Designing a minibinder against a LuxR-type helix-turn-helix protein

An isoleucine on one helix of the target, an HTH luxR-type domain-containing protein from the Patescibacteria group, lay within reach of five side chains of the starting 81-residue minibinder. Every structure and binding outcome described here was predicted by computation, and none was measured.

Target sequence: MIREIDRGEGGRTWYETVHGTSVRVTDSGSSLILTLQQLRILKLVLSHLKIREIARSLGIKPRSVQTSLYLAIEGNKELLGDIGEQRAFYLAVQAQIRGWLEDEFIYLMEEHLRAAKGKSN

Starting binder: MSEEEEKKLVEELLEELKKIVEEIVKKGRLLSDSDVNELIRKAQEYFEKNGIDSKKLFSELISKLRRIIKAEEAKLIRAQQ

Predicted structure:
């Protein structure tokens, strides 16, 4: 289900739940597309945590963090261009300028995921 | 360059970016993705020009800029109600 998020502008940001397992966040005027897990990881990238620190903070394996970052970068490659080794940081910047890495926003996306899972029974 | 000098330059950049946001909102519209990308590009160019390579300062700038954008757009939305 695709839902519009009211940010006081009448609906530039959308989310969708994918089979009760993840939330995708998109901007209707942009090609930036990220999942909830990617937002959690990028928030910690913006806070300058390294792969192992991010993994420990989220309770997942370091390889899972690496895979998630790889997929986030590949999924937004057109936006990122050839920025080089700073791609994860730049992607985090792109998400945060839109407010997607704020605690309140991530909490809202988590609530939508929980609601979707409750319905999928 | 000292950390204090870098912080001063970043604060000057922030004031410049704020003026750009204010001018856009004065025209009666919200910032587009193109507007946002331009602000980020200007910030990157300013850091490069002045030899500022601190990711921490860049992250702090982006957080402050986001709050400015939100505040200015909120003023516009209220004025249109």
């Amino acid at each position: 289900m695709i839902r519009e998020i009211d940010r006081g502008e009448g609906g530039r940001t959308w989310y969708e739940t994918v089979h009760g397992t993840s939330v995708r966040v998109t901007d209707s005027g942009s090609s930036l597309i990220l999942t909830l897990q990617q937002l959690r990881i990028l928030k910690l990238v913006l806070s300058h945590l390294k792969i192992r620190e991010i993994a420990r903070s989220l309770g997942i394996k370091p390889r899972s963090v690496q895979t998630s970052l790889y997929l986030a970068i590949e999924g937004n490659k057109e936006l990122l261009g050839d920025i080089g080794e700073q791609r994860a940081f730049y992607l985090a910047v792109q998400a945060q300028i839109r407010g997607w890495l704020e605690d309140e926003f991530i909490y809202l996306m988590e609530e939508h995921l929980r609601a979707a899972k409750g319905k999928s029974n | 360059m000292s950390e204090e000098e870098e912080k001063k330059l970043v604060e000057e950049l922030l004031e410049e970016l704020k003026k750009i946001v204010e001018e856009i909102v004065k025209k009666g519209r919200l910032l587009s993705d193109s507007d946002v990308n331009e602000l980020i590009r200007k910030a990157q160019e300013y850091f490069e020009k002045n030899g500022i390579d601190s990711k921490k300062l860049f992250s702090e700038l982006i957080s402050k800029l986001r709050r400015i954008i939100k505040a200015e757009e909120a003023k516009l939305i209220r004025a249109q109600q």

That isoleucine, I97, formed a largely hydrophobic surface with target F89, Y90 and V93, which the binder's second and third helices covered. Beside it lay a polar region around target D27, S30 and R98. Each variant was compared with the incumbent, the best design up to that point. All mutations were in the binder.

1. I62K+L65A+E73D altered the third helix, where I62 had touched target V93, Q96 and I97, L65 had met I97, and E73 had formed a salt bridge with target R12. The variant underperformed badly in silico, with no reliable binding position. Burying a lysine's charge against hydrophobic residues may have been the main cost.

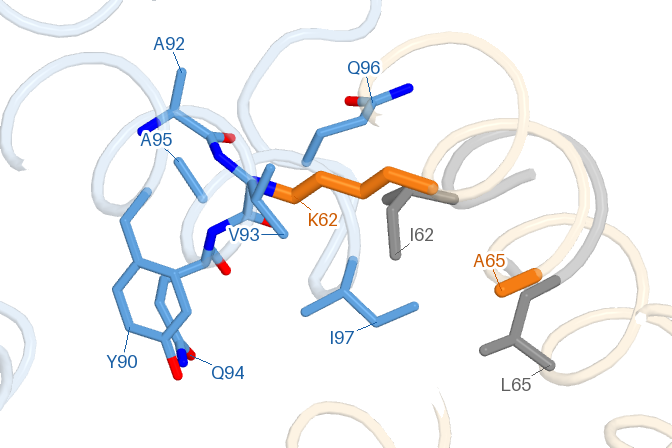
I62K and L65A overlaid on the earlier pose near target V93, Q96 and I97, with old side chains gray, new ones orange and target residues blue. Only one of the repeated predictions is pictured each time, with dashes for its possible hydrogen bonds; the text goes by what most predictions agree on, which may be fewer bonds.

2. D33Y+L65V+R66H replaced an aspartate that hydrogen-bonded to target S30 and paired with R98, along with two residues touching target I97. In silico it fell far below the incumbent. No dependable complex emerged, possibly because a bulky, neutral tyrosine could not reproduce the aspartate's polar bonds.

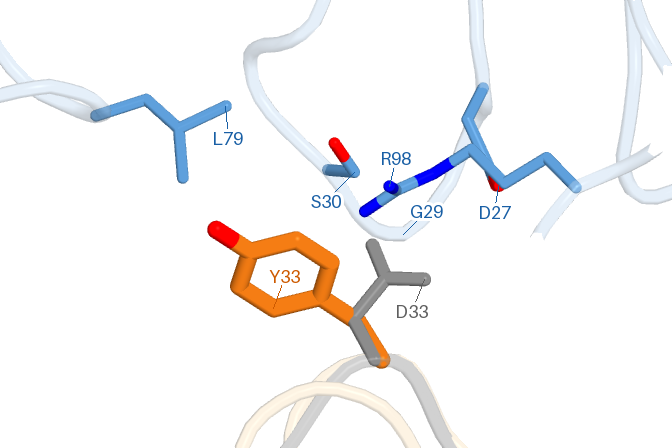
D33Y overlaid on the earlier pose near target D27, S30 and R98.

3. In L31F+S59K, the original leucine had made a backbone hydrogen bond with target R12, and the serine had rested against target L46. This variant underperformed in silico. The binder moved, F31 held no lasting contact, and K59 only grazed target L46 and S47. A long, charged side chain probably suited that leucine poorly.

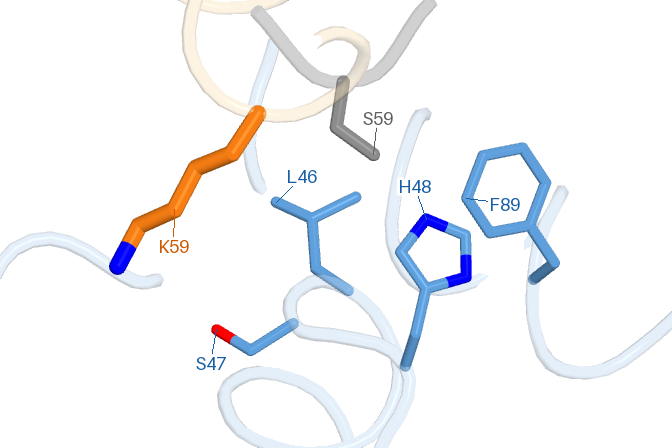
S59K beside target L46, S47 and H48.

4. S32H+N37A+K56R changed residues with little contact: S32 had no steady partner, N37 brushed target Q94 and R98, and K56 brushed target H48. The variant underperformed by a wide margin in silico and could not be placed reliably. The original contacts do not explain so large a loss.

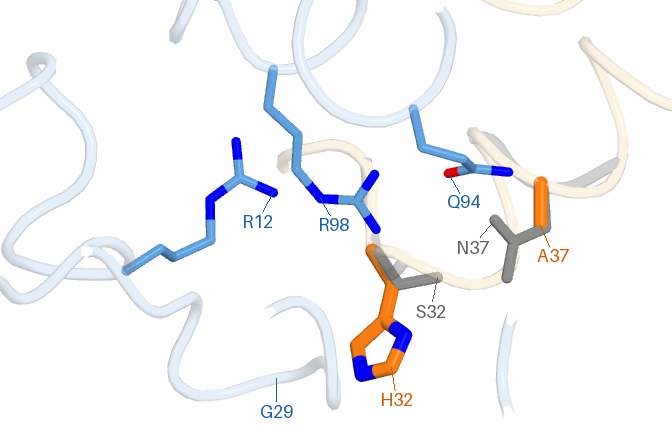
N37A and S32H overlaid on the earlier pose near target R12, G29, Q94 and R98.

5. L30F+N37G+S63A replaced a leucine lying against target E9, the same asparagine, and a serine just reaching target Q96. The incumbent outperformed it in silico. F30 and A63 had no stable partners, G37 skimmed target Y90 and Q94, and binder K55 left target F89. Glycine may also have loosened the second helix.

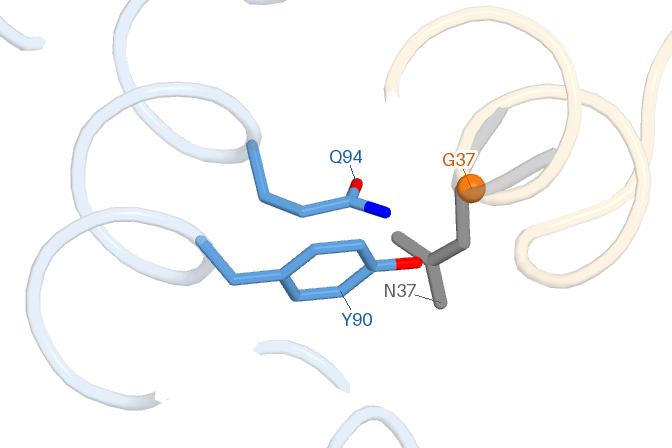
N37G near target Y90 and Q94, with the old binder overlaid on the new pose.

6. K55E+R66D+E73F affected the residues meeting target F89, I97 and G99, and R12, respectively. It underperformed severely in silico, leaving the binding position uncertain. Two charge reversals and the removal of a salt bridge came together, so no single cause could be assigned.

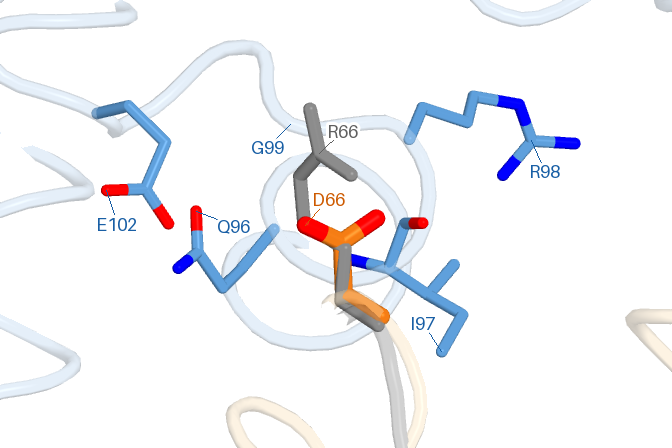
R66D overlaid on the earlier pose near target I97, G99 and E102.

7. N37P+E73D changed the asparagine near target Q94 and R98 and shortened the glutamate paired with target R12. The result in silico was far poorer than the incumbent's, and no trustworthy pose was found. Proline lacks a backbone amide hydrogen and may have distorted the second helix.

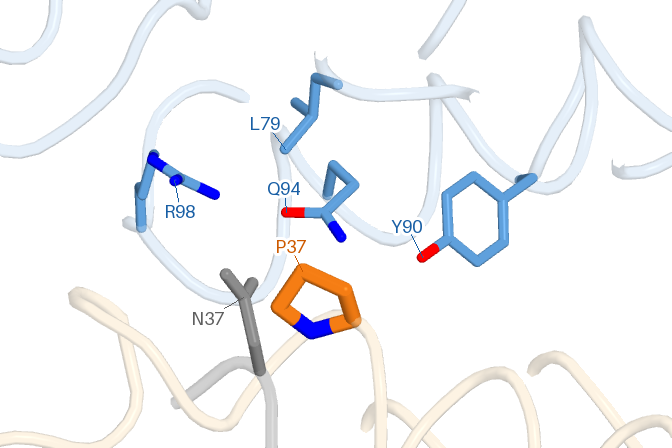
N37P near target L79, Q94 and R98.

8. S32D+K56Q+I62G combined changes at two peripheral positions with removal of the side chain touching target V93, Q96 and I97. In silico it performed about as well as the incumbent, which was retained. G62 hardly reached those residues, but binder D33 and N37 gained hydrogen bonds to target S31 and the L79 backbone, respectively. These may have offset the lost packing.

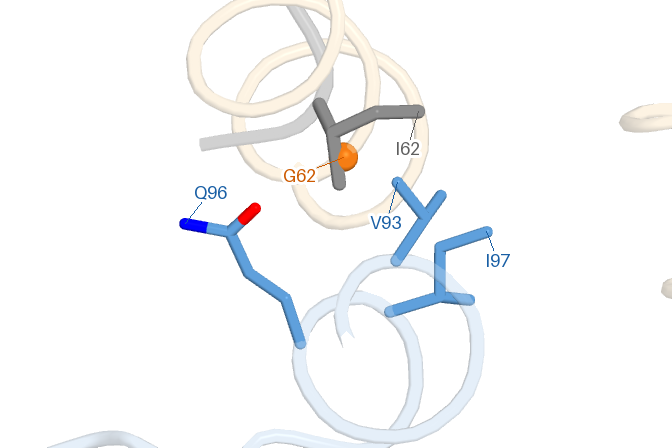
I62G facing target V93, Q96 and I97.

9. I40V+K70M shortened an isoleucine that had contacted target Y90, V93 and I97, and replaced a lysine with no steady contact. The variant outperformed the starting design in silico and became the incumbent. V40 sat against target Q94 and I97, while binder D33 moved its hydrogen bonds from target S30 to S28. Since M70 also lacked a partner, a closer fit around the smaller valine was plausible, though not isolated.

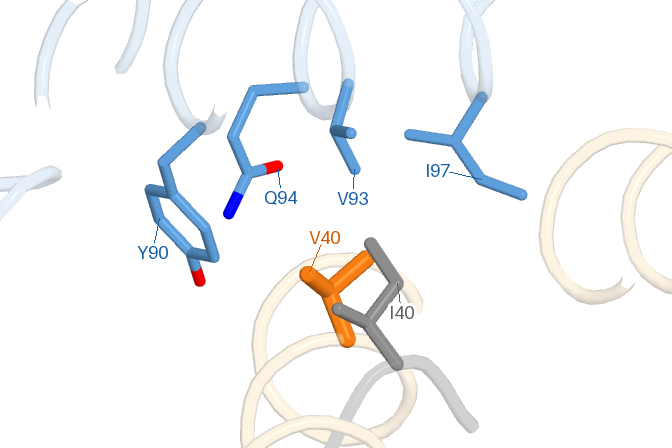
I40V among target Y90, V93, Q94 and I97.

10. V40E+I62W replaced the valine touching target Q94 and I97 and the isoleucine touching V93 and I97. It underperformed heavily in silico, without a credible bound arrangement. A buried carboxylate and a large indole ring could each have disrupted this close hydrophobic contact.

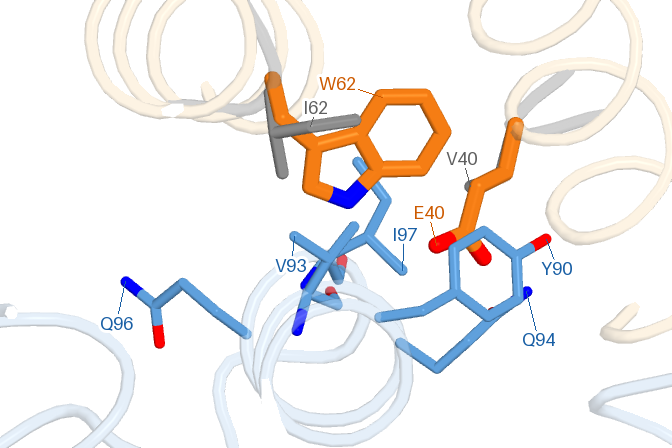
V40E and I62W overlaid on the earlier pose near target V93, Q94 and I97.

11. D33Y+N37H altered two polar anchors. D33 now hydrogen-bonded to target S28 and G29, while N37 bonded to target S31 and R98 and touched L79. The variant lagged far behind in silico and had no well-defined pose. The rings probably could not fit where short polar groups had bonded.

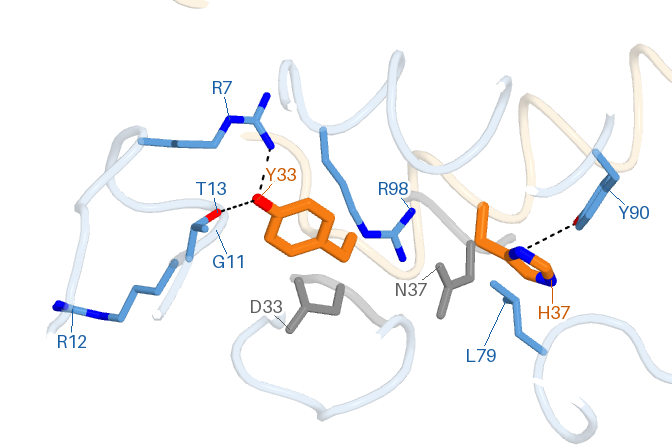
D33Y and N37H near target R12, L79 and R98.

12. L30H+E73Q changed the leucine touching target G10 and neutralized the partner of target R12. Performance in silico was essentially level, and the incumbent stayed. Neither new residue held a contact, but the binder repositioned and its D33 paired with target R98. The R12 salt bridge therefore appeared dispensable.

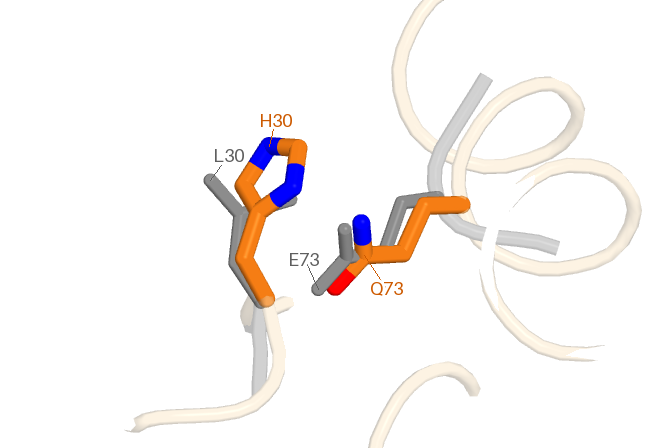
E73Q and L30H, with the old binder overlaid on the new pose and no target residue close enough to draw.

13. V36K+Q44F replaced a valine against target I97 and a glutamine that touched and hydrogen-bonded to target Y90. This pair outperformed the incumbent in silico and was carried forward. F44 lay against target I83 and Y90, K36 made only glancing contacts, and binder E73 lost its salt bridge. Wider hydrophobic coverage by the phenyl ring was the likelier benefit, although neither mutation was tested alone.

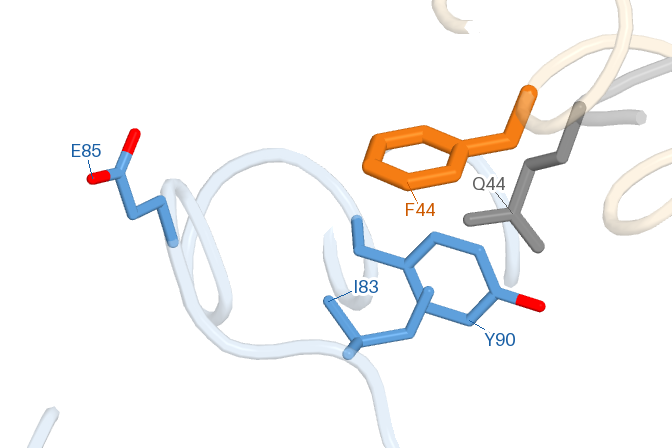
Q44F beside target I83 and Y90.

14. N37D+R41E made two neighboring positions acidic. N37 had bonded to target S31 and R98, and R41 had bonded to the backbone of target L79 and L80 and paired with D82. The variant underperformed in silico. D37 formed a salt bridge with target R98 and E41 a hydrogen bond with Y90, but these apparently did not compensate. Glutamate can neither donate hydrogen bonds to backbone carbonyls nor pair with aspartate as arginine does.

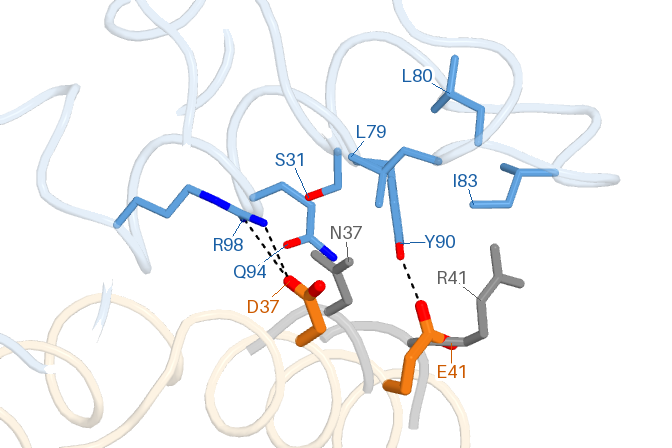
N37D and R41E near target S31, L79, L80, Y90 and R98.

15. V40W+K55T changed a valine now enclosed by target Y90, V93, Q94 and I97, and a lysine lying along target Q86 and F89. In silico the incumbent greatly outperformed this variant, whose placement was unresolved. Tryptophan was probably too large for the space that valine had filled.

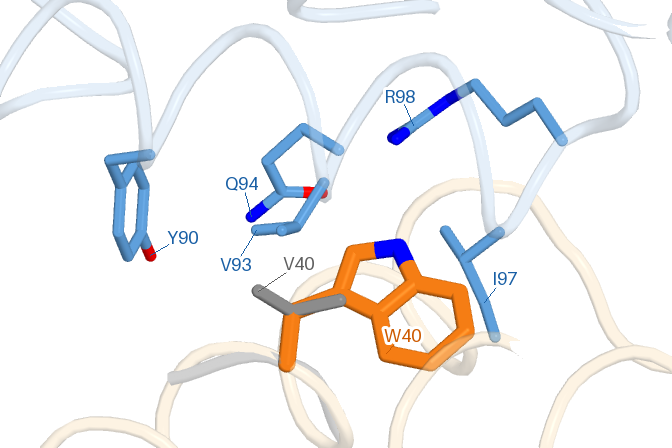
V40W overlaid on the earlier pose among target Y90, V93, Q94 and I97.

16. F58Y+I62M made conservative changes to residues contacting target F89 and V93, and V93, Q96 and I97, respectively. The variant underperformed sharply in silico. Y58 kept both partners, while M62 retained only V93. Because glycine had been tolerated at position 62, lost contact alone seemed insufficient; a poorly accommodated hydroxyl or methionine chain may have contributed.

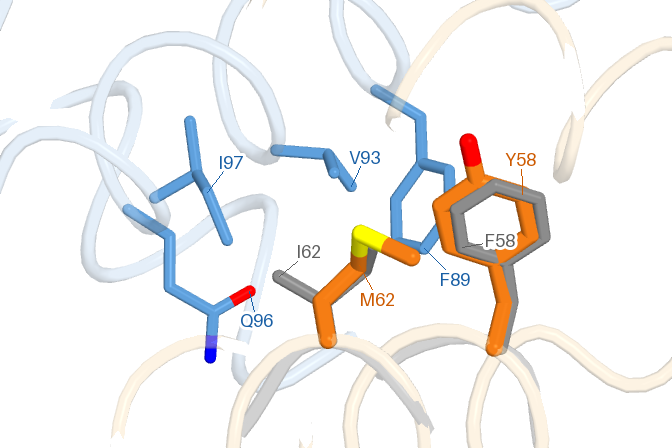
I62M and F58Y facing target F89, V93, Q96 and I97.

17. F58L+S59T+R66I revised the third helix. F58 had touched target F89 and V93, S59 had skimmed L46, H48 and F89, and R66 had met I97 and G99 and paired with E102. The variant outperformed the incumbent in silico and replaced it. L58 kept its partners, T59 settled against target L46, and I66 met Q96 and I97. Binder F44 moved from target I83 onto F89 and V93, perhaps using room freed by the smaller leucine. The repacking seemed to outweigh the lost salt bridge and the I97 contacts given up by binder I62 and L65.

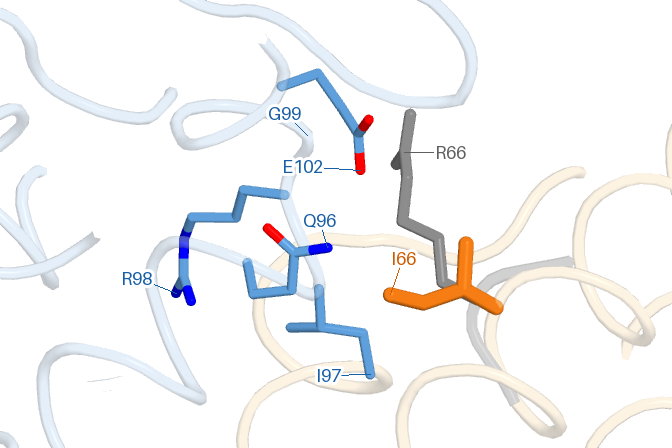
R66I near target Q96, I97 and E102.

18. D33G+V40L+I69L removed the side chain bonded to target S28, enlarged the valine between target Y90 and I97, and reshaped another contact with I97. It underperformed drastically in silico. G33 made only a backbone hydrogen bond to target R98, L40 lost Y90, and L69 kept I97. Binder N37, L58 and T59 also lost contacts, suggesting that a missing anchor or a bulkier center had unsettled the interface.

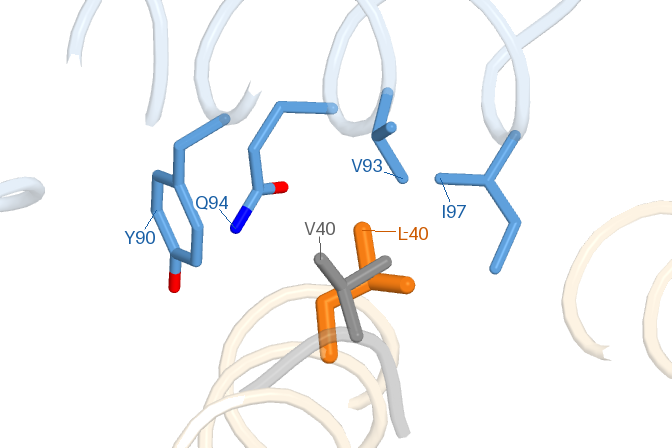
V40L among target Y90, V93, Q94 and I97.

19. R41H+L58F replaced the arginine bonded to target L79, L80 and D82 and restored phenylalanine against target F89 and V93. In silico the variant underperformed the incumbent. H41 bonded only to target Y90, probably being too short to reach the loop. F58 kept both partners, but binder F44 left target V93 for I83, consistent with competition between the two rings.

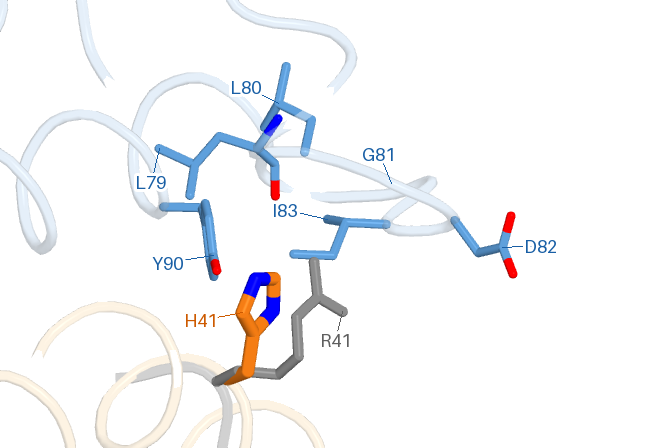
R41H near target L79, L80, D82 and Y90.

The best design overall was variant 17, which carried V36K+I40V+Q44F+F58L+S59T+R66I+K70M. It far outperformed the starting binder in silico, and its interface was predicted with confidence.

Final binder: MSEEEEKKLVEELLEELKKIVEEIVKKGRLLSDSDKNELVRKAFEYFEKNGIDSKKLLTELISKLIRIIMAEEAKLIRAQQ

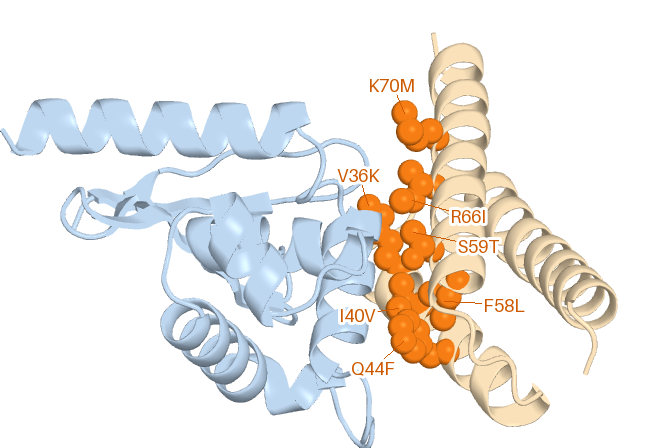
The final complex, with the target pale blue, the binder pale orange and side chains that differ from the start as orange spheres.

The predictions favored closely fitted hydrophobic side chains over target F89, Y90, V93 and I97. Binder position 40 did best with a small, branched valine, alongside phenylalanine at 44 and leucine at 58. Isoleucines at 62, 66 and 69 continued this surface toward target Q96 and I97, with the lysines at 36 and 55 along its edges and threonine at 59 against target L46.

At the polar border, the predictions favored aspartate at binder position 33 for target S28, asparagine at 37 for target S31 and R98, and arginine at 41 for target D82 and the L79 and L80 backbone. Every variant that replaced one of these three underperformed in silico, whereas the salt bridges to target R12 and E102 could be given up.

Disfavored variants included those with glutamate, leucine or tryptophan at binder position 40, lysine, methionine or tryptophan at 62, tyrosine at 58, or glycine or proline at 37. Because mutations always came in groups, these preferences remain inferences, but together they favored keeping the polar anchors and avoiding excess bulk or buried charge in the center.